The target is a DUF882 domain-containing protein from unclassified Elusimicrobiota, possibly a single domain of it.

Target sequence: MDETEAASYIADRETPLENSEKGLQQAPDGENLGGDGTVTLYHQWHRETLQVRYRDARGNYLPQALAQIRRLFRCRLTGRETEVPAKLIEIIDALQDRLGNRTVTVICGYRSPELNGALADASGGVAKQSLHMRGWAADIKIDGVRTSALRDAARALRAGGVGYYPSDGFVHVDVGPVRTW

Starting minibinder sequence: MSLLEEIEKLAKEIEKKNPDLKVSYYPGLNVIIIVDKDGKIIDVFGAKDKEKLIEFLREFLRKR

Modelled complex:
């Protein structure tokens, strides 16, 4: 393995969306992906559990529930919140429902510019235009579910980007273009 | 036993010896951020492999 190949492997720890100028200017609308409209989430860093109905039987998104989810997803460094697209919640709900209704652990949601900057200064693998900075991505795991099974379920939704991180035991999901890594 | 478990163990040991500090590990990116009780960054360390993170945490624990 030459030095160029090794450097490329290390630098690709996070695959950014580089073409956001004209492509994904706004979050996609919410889309029912087969979940039951309820999520049970645990944020690993904040050590907070949230169980909430976010979509009613008529398909309406419930503002109070969305606000609770925005707070759960807040930046690990600054505590700042950002909008979380309903479609991201739909992805998580669908995965939860397909994988035994187990609690979904959120490792990382929104990354503020302050947090993303500190990470980028310390690592060459951080995307400067990560969808985490828009609140459009989450790093998740499900206790008792293999990381590869979570990955396969997420890819089957065809609802956005799916990143596979087996050595760290998590999957990245987002509402960007359908893509995998 | 795993490297991830060792990182998590060392982070907890640092916090136990230094109750005013919090040690945050960012998996996937292999970055550690250490903050004080006010949220001020005390140290930031990233490396391409987890063994280097463990070495950093052990040195931090020894010094503090």
């Amino acid at each position: 393995m030459d030095e160029t190949e090794a450097a490329s492997y290390i630098a690709d720890r996070e695959t950014p969306l580089e073409n956001s100028e004209k492509g994904l200017q706004q979050a996609p609308d919410g889309e029912n992906l087969g979940g039951d409209g309820t999520v049970t989430l645990y944020h690993q860093w904040h050590r907070e559990t949230l169980q909430v109905r976010y979509r009613d039987a008529r398909g309406n998104y419930l503002p109070q529930a969305l606000a609770q989810i925005r707070r759960l997803f807040r930046c690990r460094l600054t505590g700042r919140e950002t909008e979380v697209p309903a479609k991201l919640i739909e992805i998580i709900d669908a995965l939860q429902d397909r994988l035994g209704n187990r609690t979904v652990t959120v490792i990382c949601g929104y990354r503020s510019p302050e947090l993303n900057g500190a990470l980028a200064d310390a690592s060459g693998g951080v995307a400067k235009q990560s969808l985490h900075m828009r609140g459009w991505a989450a790093d998740i795991k499900i206790d008792g579910v293999r990381t590869s099974a979570l990955r396969d379920a997420a890819r089957a939704l065809r609802a956005g980007g799916v990143g596979y991180y087996p050595s760290d035991g998590f999957v990245h999901v987002d509402v960007g273009p359908v893509r995998t890594w | 036993m795993s490297l991830l478990e060792e990182i998590e163990k060392l982070a907890k040991e640092i916090e136990k010896k230094n109750p005013d500090l919090k040690v945050s590990y960012y998996p996937g990116l292999n970055v550690i951020i250490i903050v004080d009780k006010d949220g001020k960054i005390i140290d930031v360390f990233g490396a391409k492999d987890k063994e280097k993170l463990i070495e950093f945490l052990r040195e931090f624990l020894r010094k503090r």

All structures and binding effects described here are computed predictions, and none has been measured.

The first trial makes the swap V44I in the binder's third strand, where Val44 only grazes target Ala118 and Ala122. Does it weaken or strengthen the predicted grip relative to the reference, the best design so far? It strengthens it greatly, and Ile44 is carried forward. The new side chain rests against both alanines, although binder Gly28 loses a backbone hydrogen bond to target Arg13. Alanines leave room on a helix surface, and isoleucine's extra carbon probably fills it.

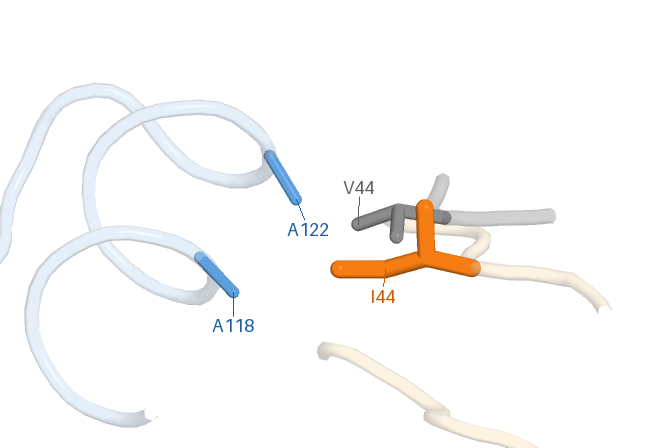
V44I beside target Ala118 and Ala122, with the old side chain in gray, the new one in orange and target residues in blue. Dashes in these pictures mark polar contacts in a single prediction; the text goes by what most predictions agree on, which may be fewer bonds.

Leu4, in the binder's first helix, leans on target Asp168. Could L4V boost the predicted affinity? No, binding likely stays level, and the reference is unchanged. Val4 still reaches Asp168. Around target Arg76, binder Tyr25 and Tyr26 gain contacts while Glu15, Lys22 and Val23 lose theirs, changes that may cancel out.

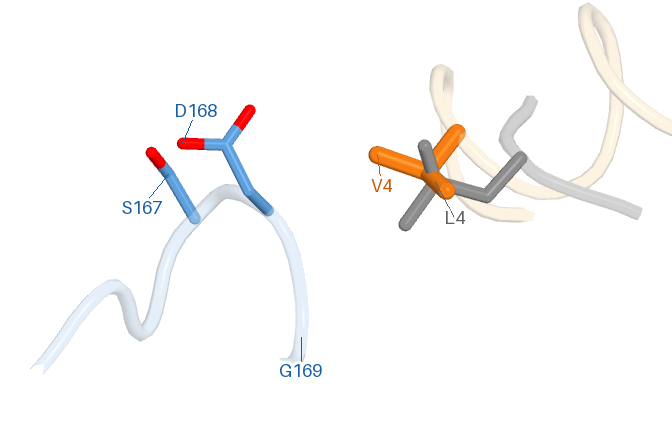
L4V near target Ser167, Asp168 and Gly169.

Lys63, near the end of the binder's second helix, has no lasting contact with the target. Is the K63R variant predicted to be a poorer binder than the reference? No, an equivalent one, and Lys63 stays. Arginine finds no partner either, as might be expected when one positive side chain replaces another away from the interface.

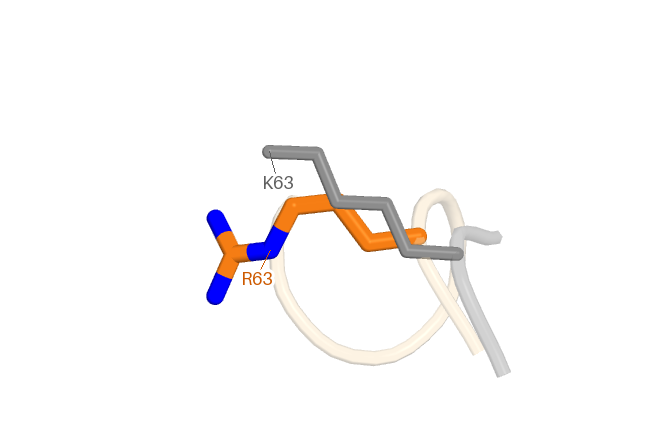
K63R, with no target residue close enough to be drawn.

Val31, in the binder's second strand, sits against target Leu119, Ala122 and Ser123. Does V31Q loosen or tighten the modelled grip? It loosens it, and the swap is dropped. Gln31 touches Leu119 and hydrogen bonds to its backbone, but gives up Ala122 and Ser123. Elsewhere, binder Tyr26 gains target Arg111 and binder Glu8 loses target Trp45. The hydrogen bond apparently cannot repay the loss of a compact nonpolar fit.

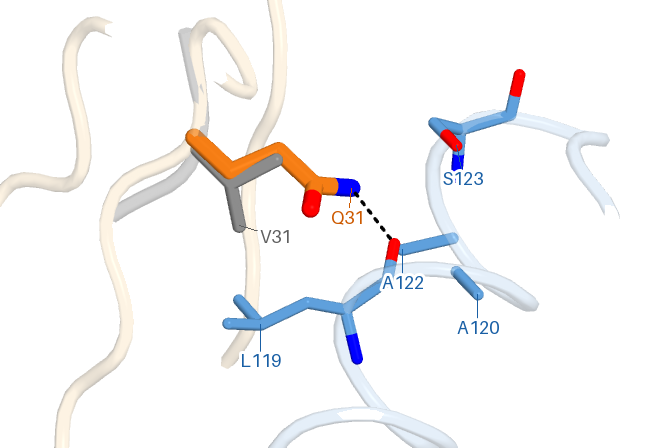
V31Q with target Leu119, Ala120, Ala122 and Ser123.

Tyr26, in the binder's first strand, lies against target Cys108, Leu115 and Leu119. Could Y26H raise the predicted affinity? No, it likely reduces binding sharply, so tyrosine remains. The variant cannot be placed reliably on the target, leaving no new contacts to read. Histidine is aromatic but smaller and more polar, and probably covers this hydrophobic patch poorly.

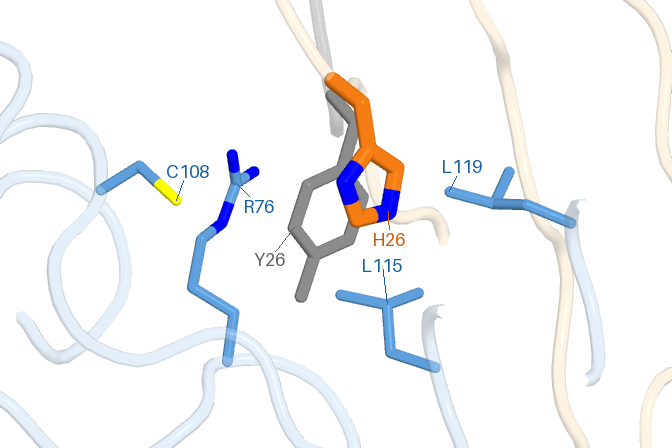
Y26H with target Arg76, Cys108, Leu115 and Leu119.

The swap Y26D puts a negative charge in place of the same ring over target Cys108, Leu115 and Leu119. Is this variant expected to bind more poorly than the reference? Yes, far more poorly, and it is discarded. Again no trustworthy binding arrangement emerges. Target arginines lie nearby, but a short, charged side chain is unlikely to replace a broad surface against leucines.

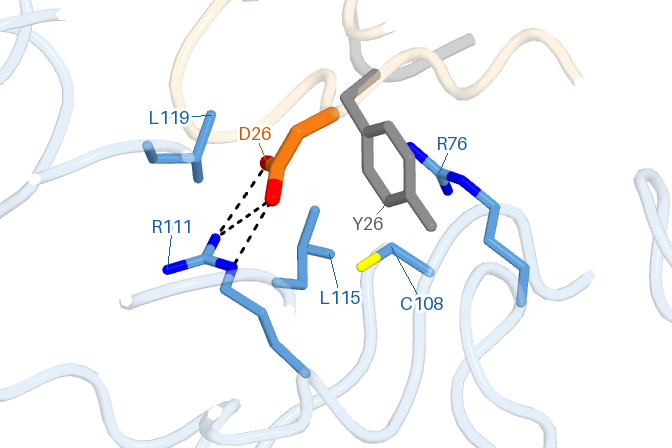
Y26D with target Arg76, Cys108, Arg111, Leu115 and Leu119.

Pro27, in the loop after the binder's first strand, nestles against target Ile107, Asp168 and Phe170. Does P27V weaken or strengthen the predicted hold? It weakens it greatly, and proline stays. Val27 keeps only Asp168. Other binder contacts go too: Leu4 with target Asp168, Ser24 with target Trp45, and Tyr26 with target Cys108. Proline's ring restricts the backbone, so it may position its neighbours as well as fill its own niche.

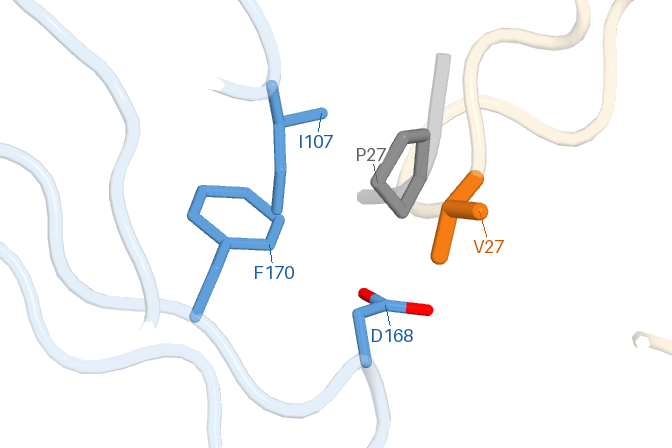
P27V with target Ile107, Asp168 and Phe170.

The swap Y26S keeps a hydroxyl but removes the binder ring that covers target Cys108, Leu115 and Leu119. Could it improve the computed binding? No, it likely reduces binding severely and is not kept. This complex also has no dependable geometry. Histidine, aspartate and serine all offer less nonpolar surface than tyrosine, which suggests that the large ring is what matters.

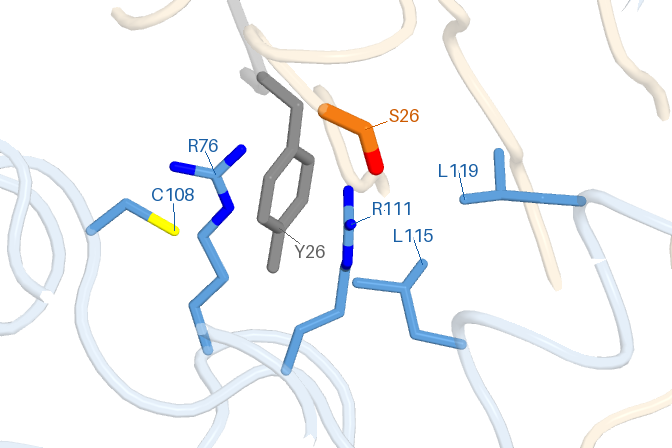
Y26S with target Arg76, Cys108, Arg111, Leu115 and Leu119.

Ile41, in a binder loop, rests on target Leu77. Is the I41V variant a poorer predicted binder than the reference? Yes, and Ile41 is retained. Valine only brushes Leu77. This mirrors position 44, as a single carbon seems to decide whether a branched side chain reaches its nonpolar partner.

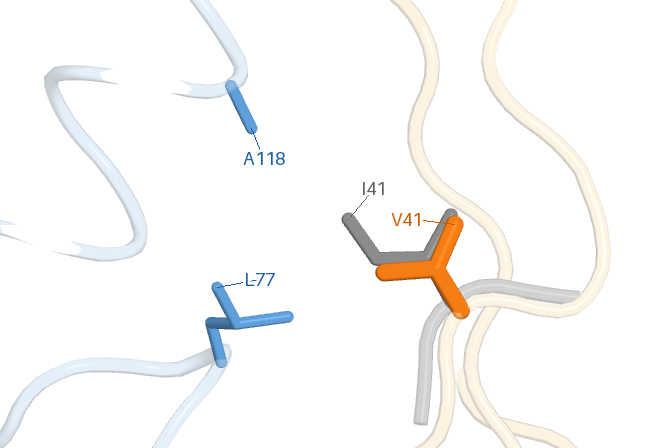
I41V with target Leu77 and Ala118.

The swap P27I puts a larger hydrophobic residue where binder Pro27 meets target Ile107, Asp168 and Phe170. Does the modelled grip slacken or tighten? It slackens greatly, and the swap is set aside. Ile27 touches Asp168 and Phe170 but misses Ile107, while binder Ser24 shifts from leaning on target Trp45 to leaning on Arg76. Valine lost the same Ile107 and Trp45 contacts, so proline's shape probably counts for more than hydrophobic bulk.

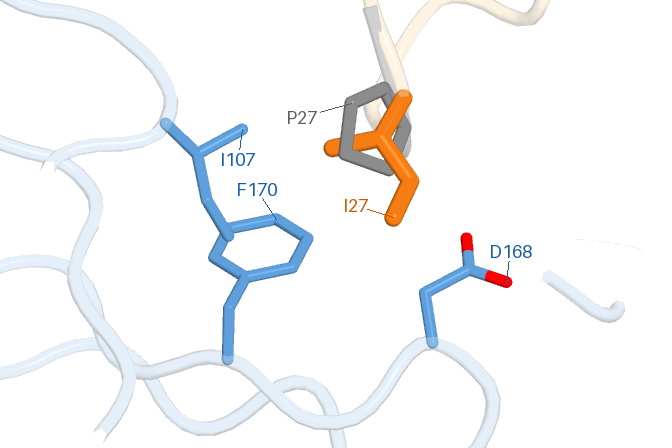
P27I with target Ile107, Asp168 and Phe170.

The next trial combines L4V, S24A and Y25F. Binder Leu4 touches target Asp168. In the first strand, Ser24 and Tyr25 both lie against target Trp45, with Ser24 hydrogen bonding to target Arg76 and Tyr25 making a backbone hydrogen bond with Trp45. Could these swaps boost the predicted affinity? No, they likely reduce it, and none is kept.

Val4 and Ala24 still touch Asp168 and Trp45 respectively, but alanine has no hydroxyl for Arg76. Phe25 leaves Trp45 for a backbone hydrogen bond with Arg76. Binder Glu8 also loses Trp45, and Glu15 and Lys22 lose Arg76. Since L4V alone was neutral, the strand swaps are the likelier cause, though their effects cannot be separated.

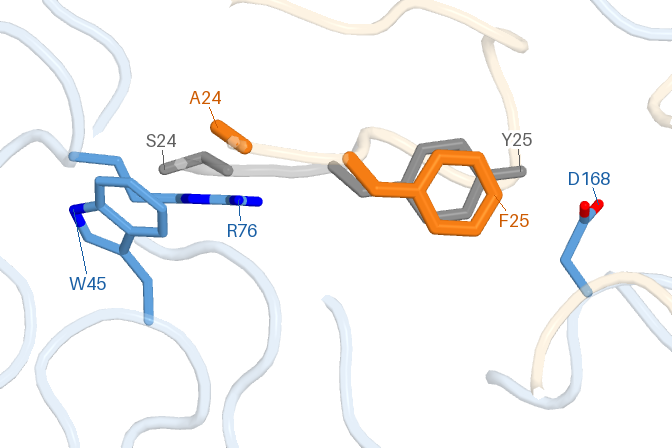
S24A and Y25F with target Trp45, Arg76 and Asp168.

Taken alone, S24D replaces the binder serine that touches target Trp45 and hydrogen bonds to Arg76. Is this variant expected to be a poorer binder than the reference? Yes, so Ser24 stays. Asp24 forms a salt bridge with Arg76 but loses Trp45. Binder Val23 loses its backbone hydrogen bond to Arg76, and binder Lys22 ends up near that arginine's like charge. Serine may suit the spot because it serves both target residues without disturbing the strand.

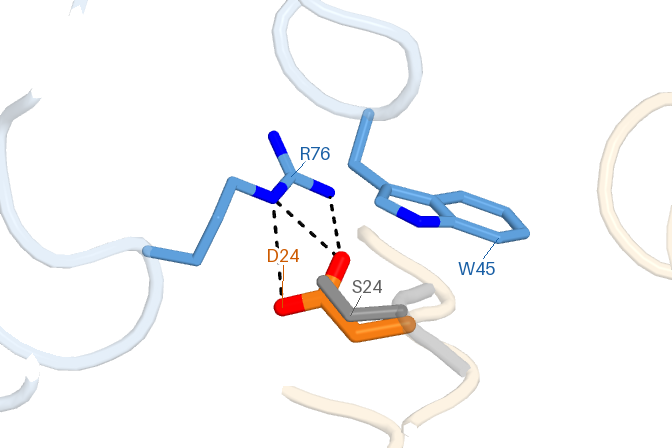
S24D with target Trp45 and Arg76.

The swap L4F brings an aromatic ring to where binder Leu4 meets target Asp168. Does it weaken or strengthen the predicted grip? Neither, the grip is essentially unchanged, and the reference stands. Phe4 lies against target Gln44 and Ile107 instead, while binder Glu8 loses target Trp45. The ring appears to trade old contacts for others of similar worth.

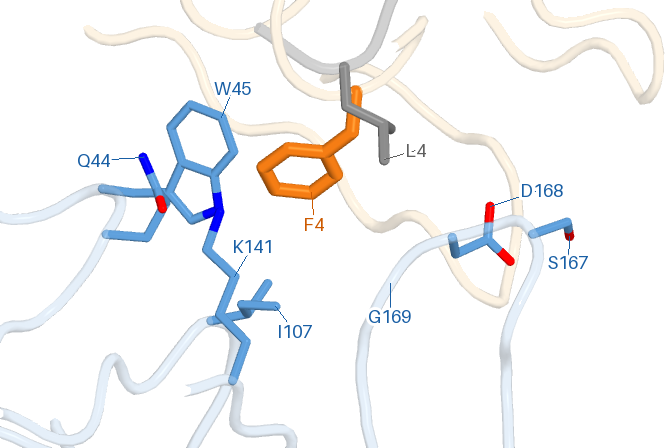
L4F with target Gln44, Trp45, Ile107, Lys141 and Ser167 to Gly169.

Now L4F is joined by E15R and I33L. In the binder's first helix, Leu4 touches target Asp168 and Glu15 forms salt bridges with target Arg47 and Arg76. In its second strand, Ile33 rests on target Leu119. Could this combination raise the computed affinity? No, it likely lowers it drastically, and all three are dropped. No reliable complex is predicted. L4F was tolerated alone, and placing an arginine opposite target arginines is a plausible cause, but I33L may also contribute.

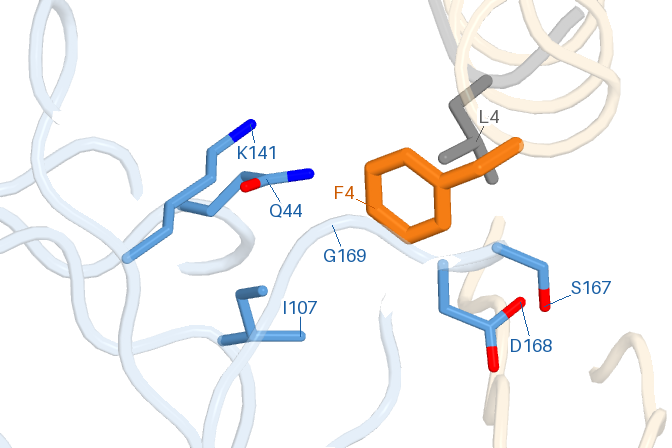
L4F, one of this trial's swaps, with target Gln44, Ile107, Lys141 and Ser167 to Gly169.

Another trial makes K12E, N30Q and V35T together. Lys12, in the binder's first helix, lies against the like-charged target Arg47. In the second strand, Asn30 grazes target Asp168 and Val35 sits on target Leu77. Is this variant a poorer predicted binder than the reference? No, it is a better one, and it becomes the reference with all three swaps.

The new residues make only light contact: Glu12 with Arg47, Gln30 with Asp168, and Thr35 with Leu77. Binder Glu8 loses target Trp45, binder Ile33 loses target Leu119, and binder Lys22 comes near the positive charge of target Arg76. These contacts hardly explain a gain. Relief of the repulsion with Arg47 is a reasonable guess, but no variant isolates K12E.

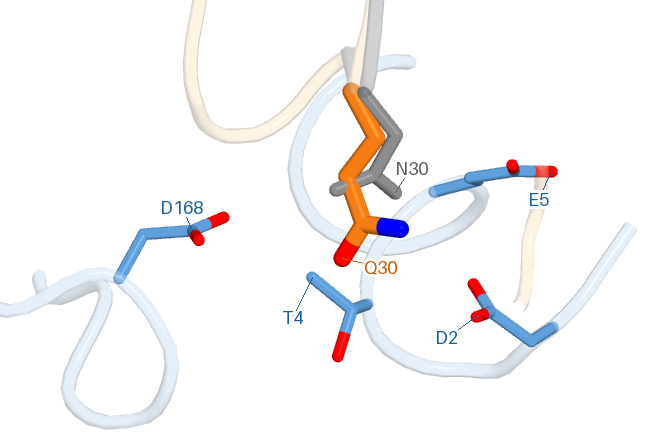
N30Q, one of this trial's swaps, with target Asp2, Thr4, Glu5 and Asp168.

The swaps E8K, S24K and L29S come next. Glu8, in the binder's first helix, hydrogen bonds to target Gln44 and forms a salt bridge with Lys141. Binder Ser24 contacts target Trp45 and Arg76, and the binder's loop residue Leu29 touches target Leu119. Do these swaps loosen or tighten the modelled grip? They loosen it greatly, and none is carried forward. The variant has no credible placement on the target. The lysines would face positive residues and the serine would remove nonpolar surface, so any or all could be responsible.

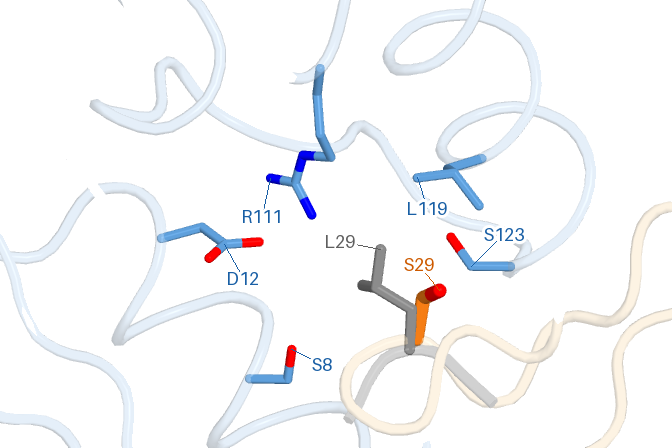
L29S, with the variant laid onto the earlier design's pose, near target Ser8, Asp12, Arg111, Leu119 and Ser123.

Ala11, in the binder's first helix, sits against target Trp45. Could A11M boost the predicted affinity? No, it likely reduces binding, and alanine stays. Met11 still touches Trp45, but binder Val23 loses its backbone hydrogen bond to target Arg76. The longer side chain may crowd the site and nudge the neighbouring strand away.

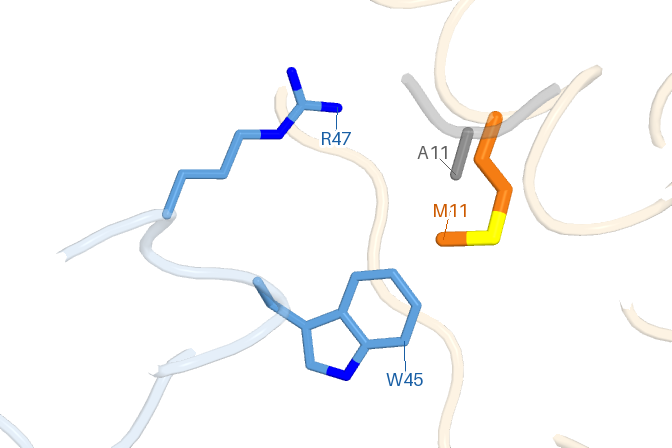
A11M with target Trp45 and Arg47.

The swap L4V is tried on the reference that now carries Glu12, Gln30 and Thr35, where binder Leu4 still touches target Asp168. Is the variant predicted to be a poorer binder? No, a better one, and Val4 is kept. It holds on to Asp168, while binder Glu8 settles against target Gln44 and Trp45. The shorter side chain may let the helix sit closer. The same swap was neutral earlier, so its value seems to depend on the surrounding sequence.

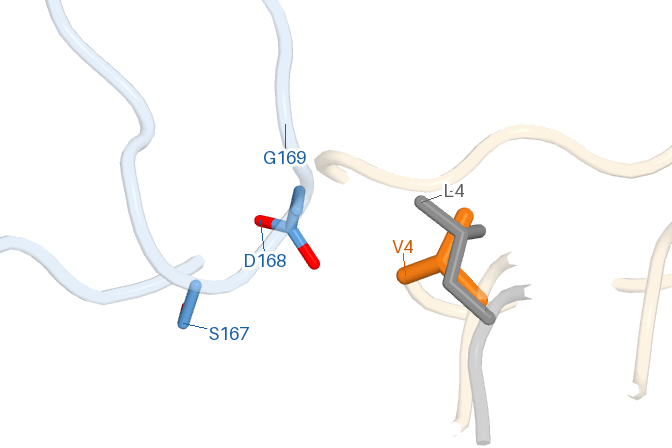
L4V in the updated reference, near target Ser167, Asp168 and Gly169.

This variant is the best design overall. It carries L4V, K12E, N30Q, V35T and V44I, has a confidently modelled interface, and is predicted to bind far better than the starting design.

Final sequence: MSLVEEIEKLAEEIEKKNPDLKVSYYPGLQVIIITDKDGKIIDIFGAKDKEKLIEFLREFLRKR

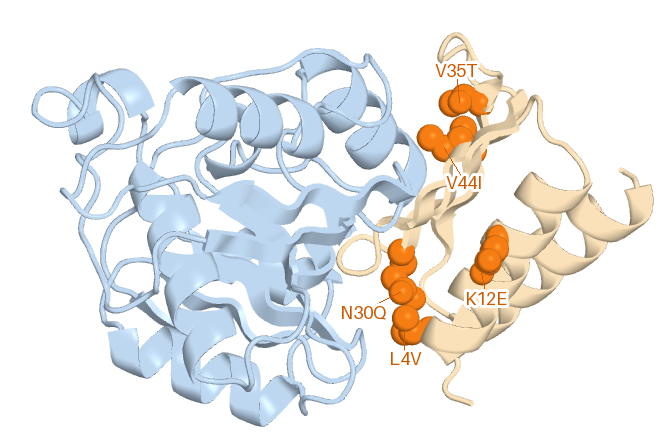
The whole final complex, with the target in pale blue, the binder in pale orange and the side chains that differ from the start as orange spheres.

The predictions favor close nonpolar cover of the target helix that bears Leu115, Ala118, Leu119 and Ala122. On the binder, that means tyrosine's large ring at 26, a compact valine at 31 and isoleucine at 44, with another isoleucine at 41 to reach target Leu77. They also favor proline at 27, against target Ile107, Asp168 and Phe170.

Around target Trp45 and Arg76, the preferred binder keeps Ala11 and Ser24 small and preserves the backbone hydrogen bonds of Val23 and Tyr25. It offers glutamates at 8, 12 and 15 toward target Lys141, Arg47 and Arg76, though the evidence for these comes only from combined swaps. Position 4 is more forgiving, with valine favored in the final sequence, and position 63 accepts either lysine or arginine.

The predictions argue against smaller polar residues at 26, branched replacements for Pro27, shortening Ile41, added bulk at 11 and, less certainly, positive charges facing the target's basic residues. They also discourage buying a hydrogen bond or salt bridge at the cost of an existing snug fit, as at positions 31 and 24.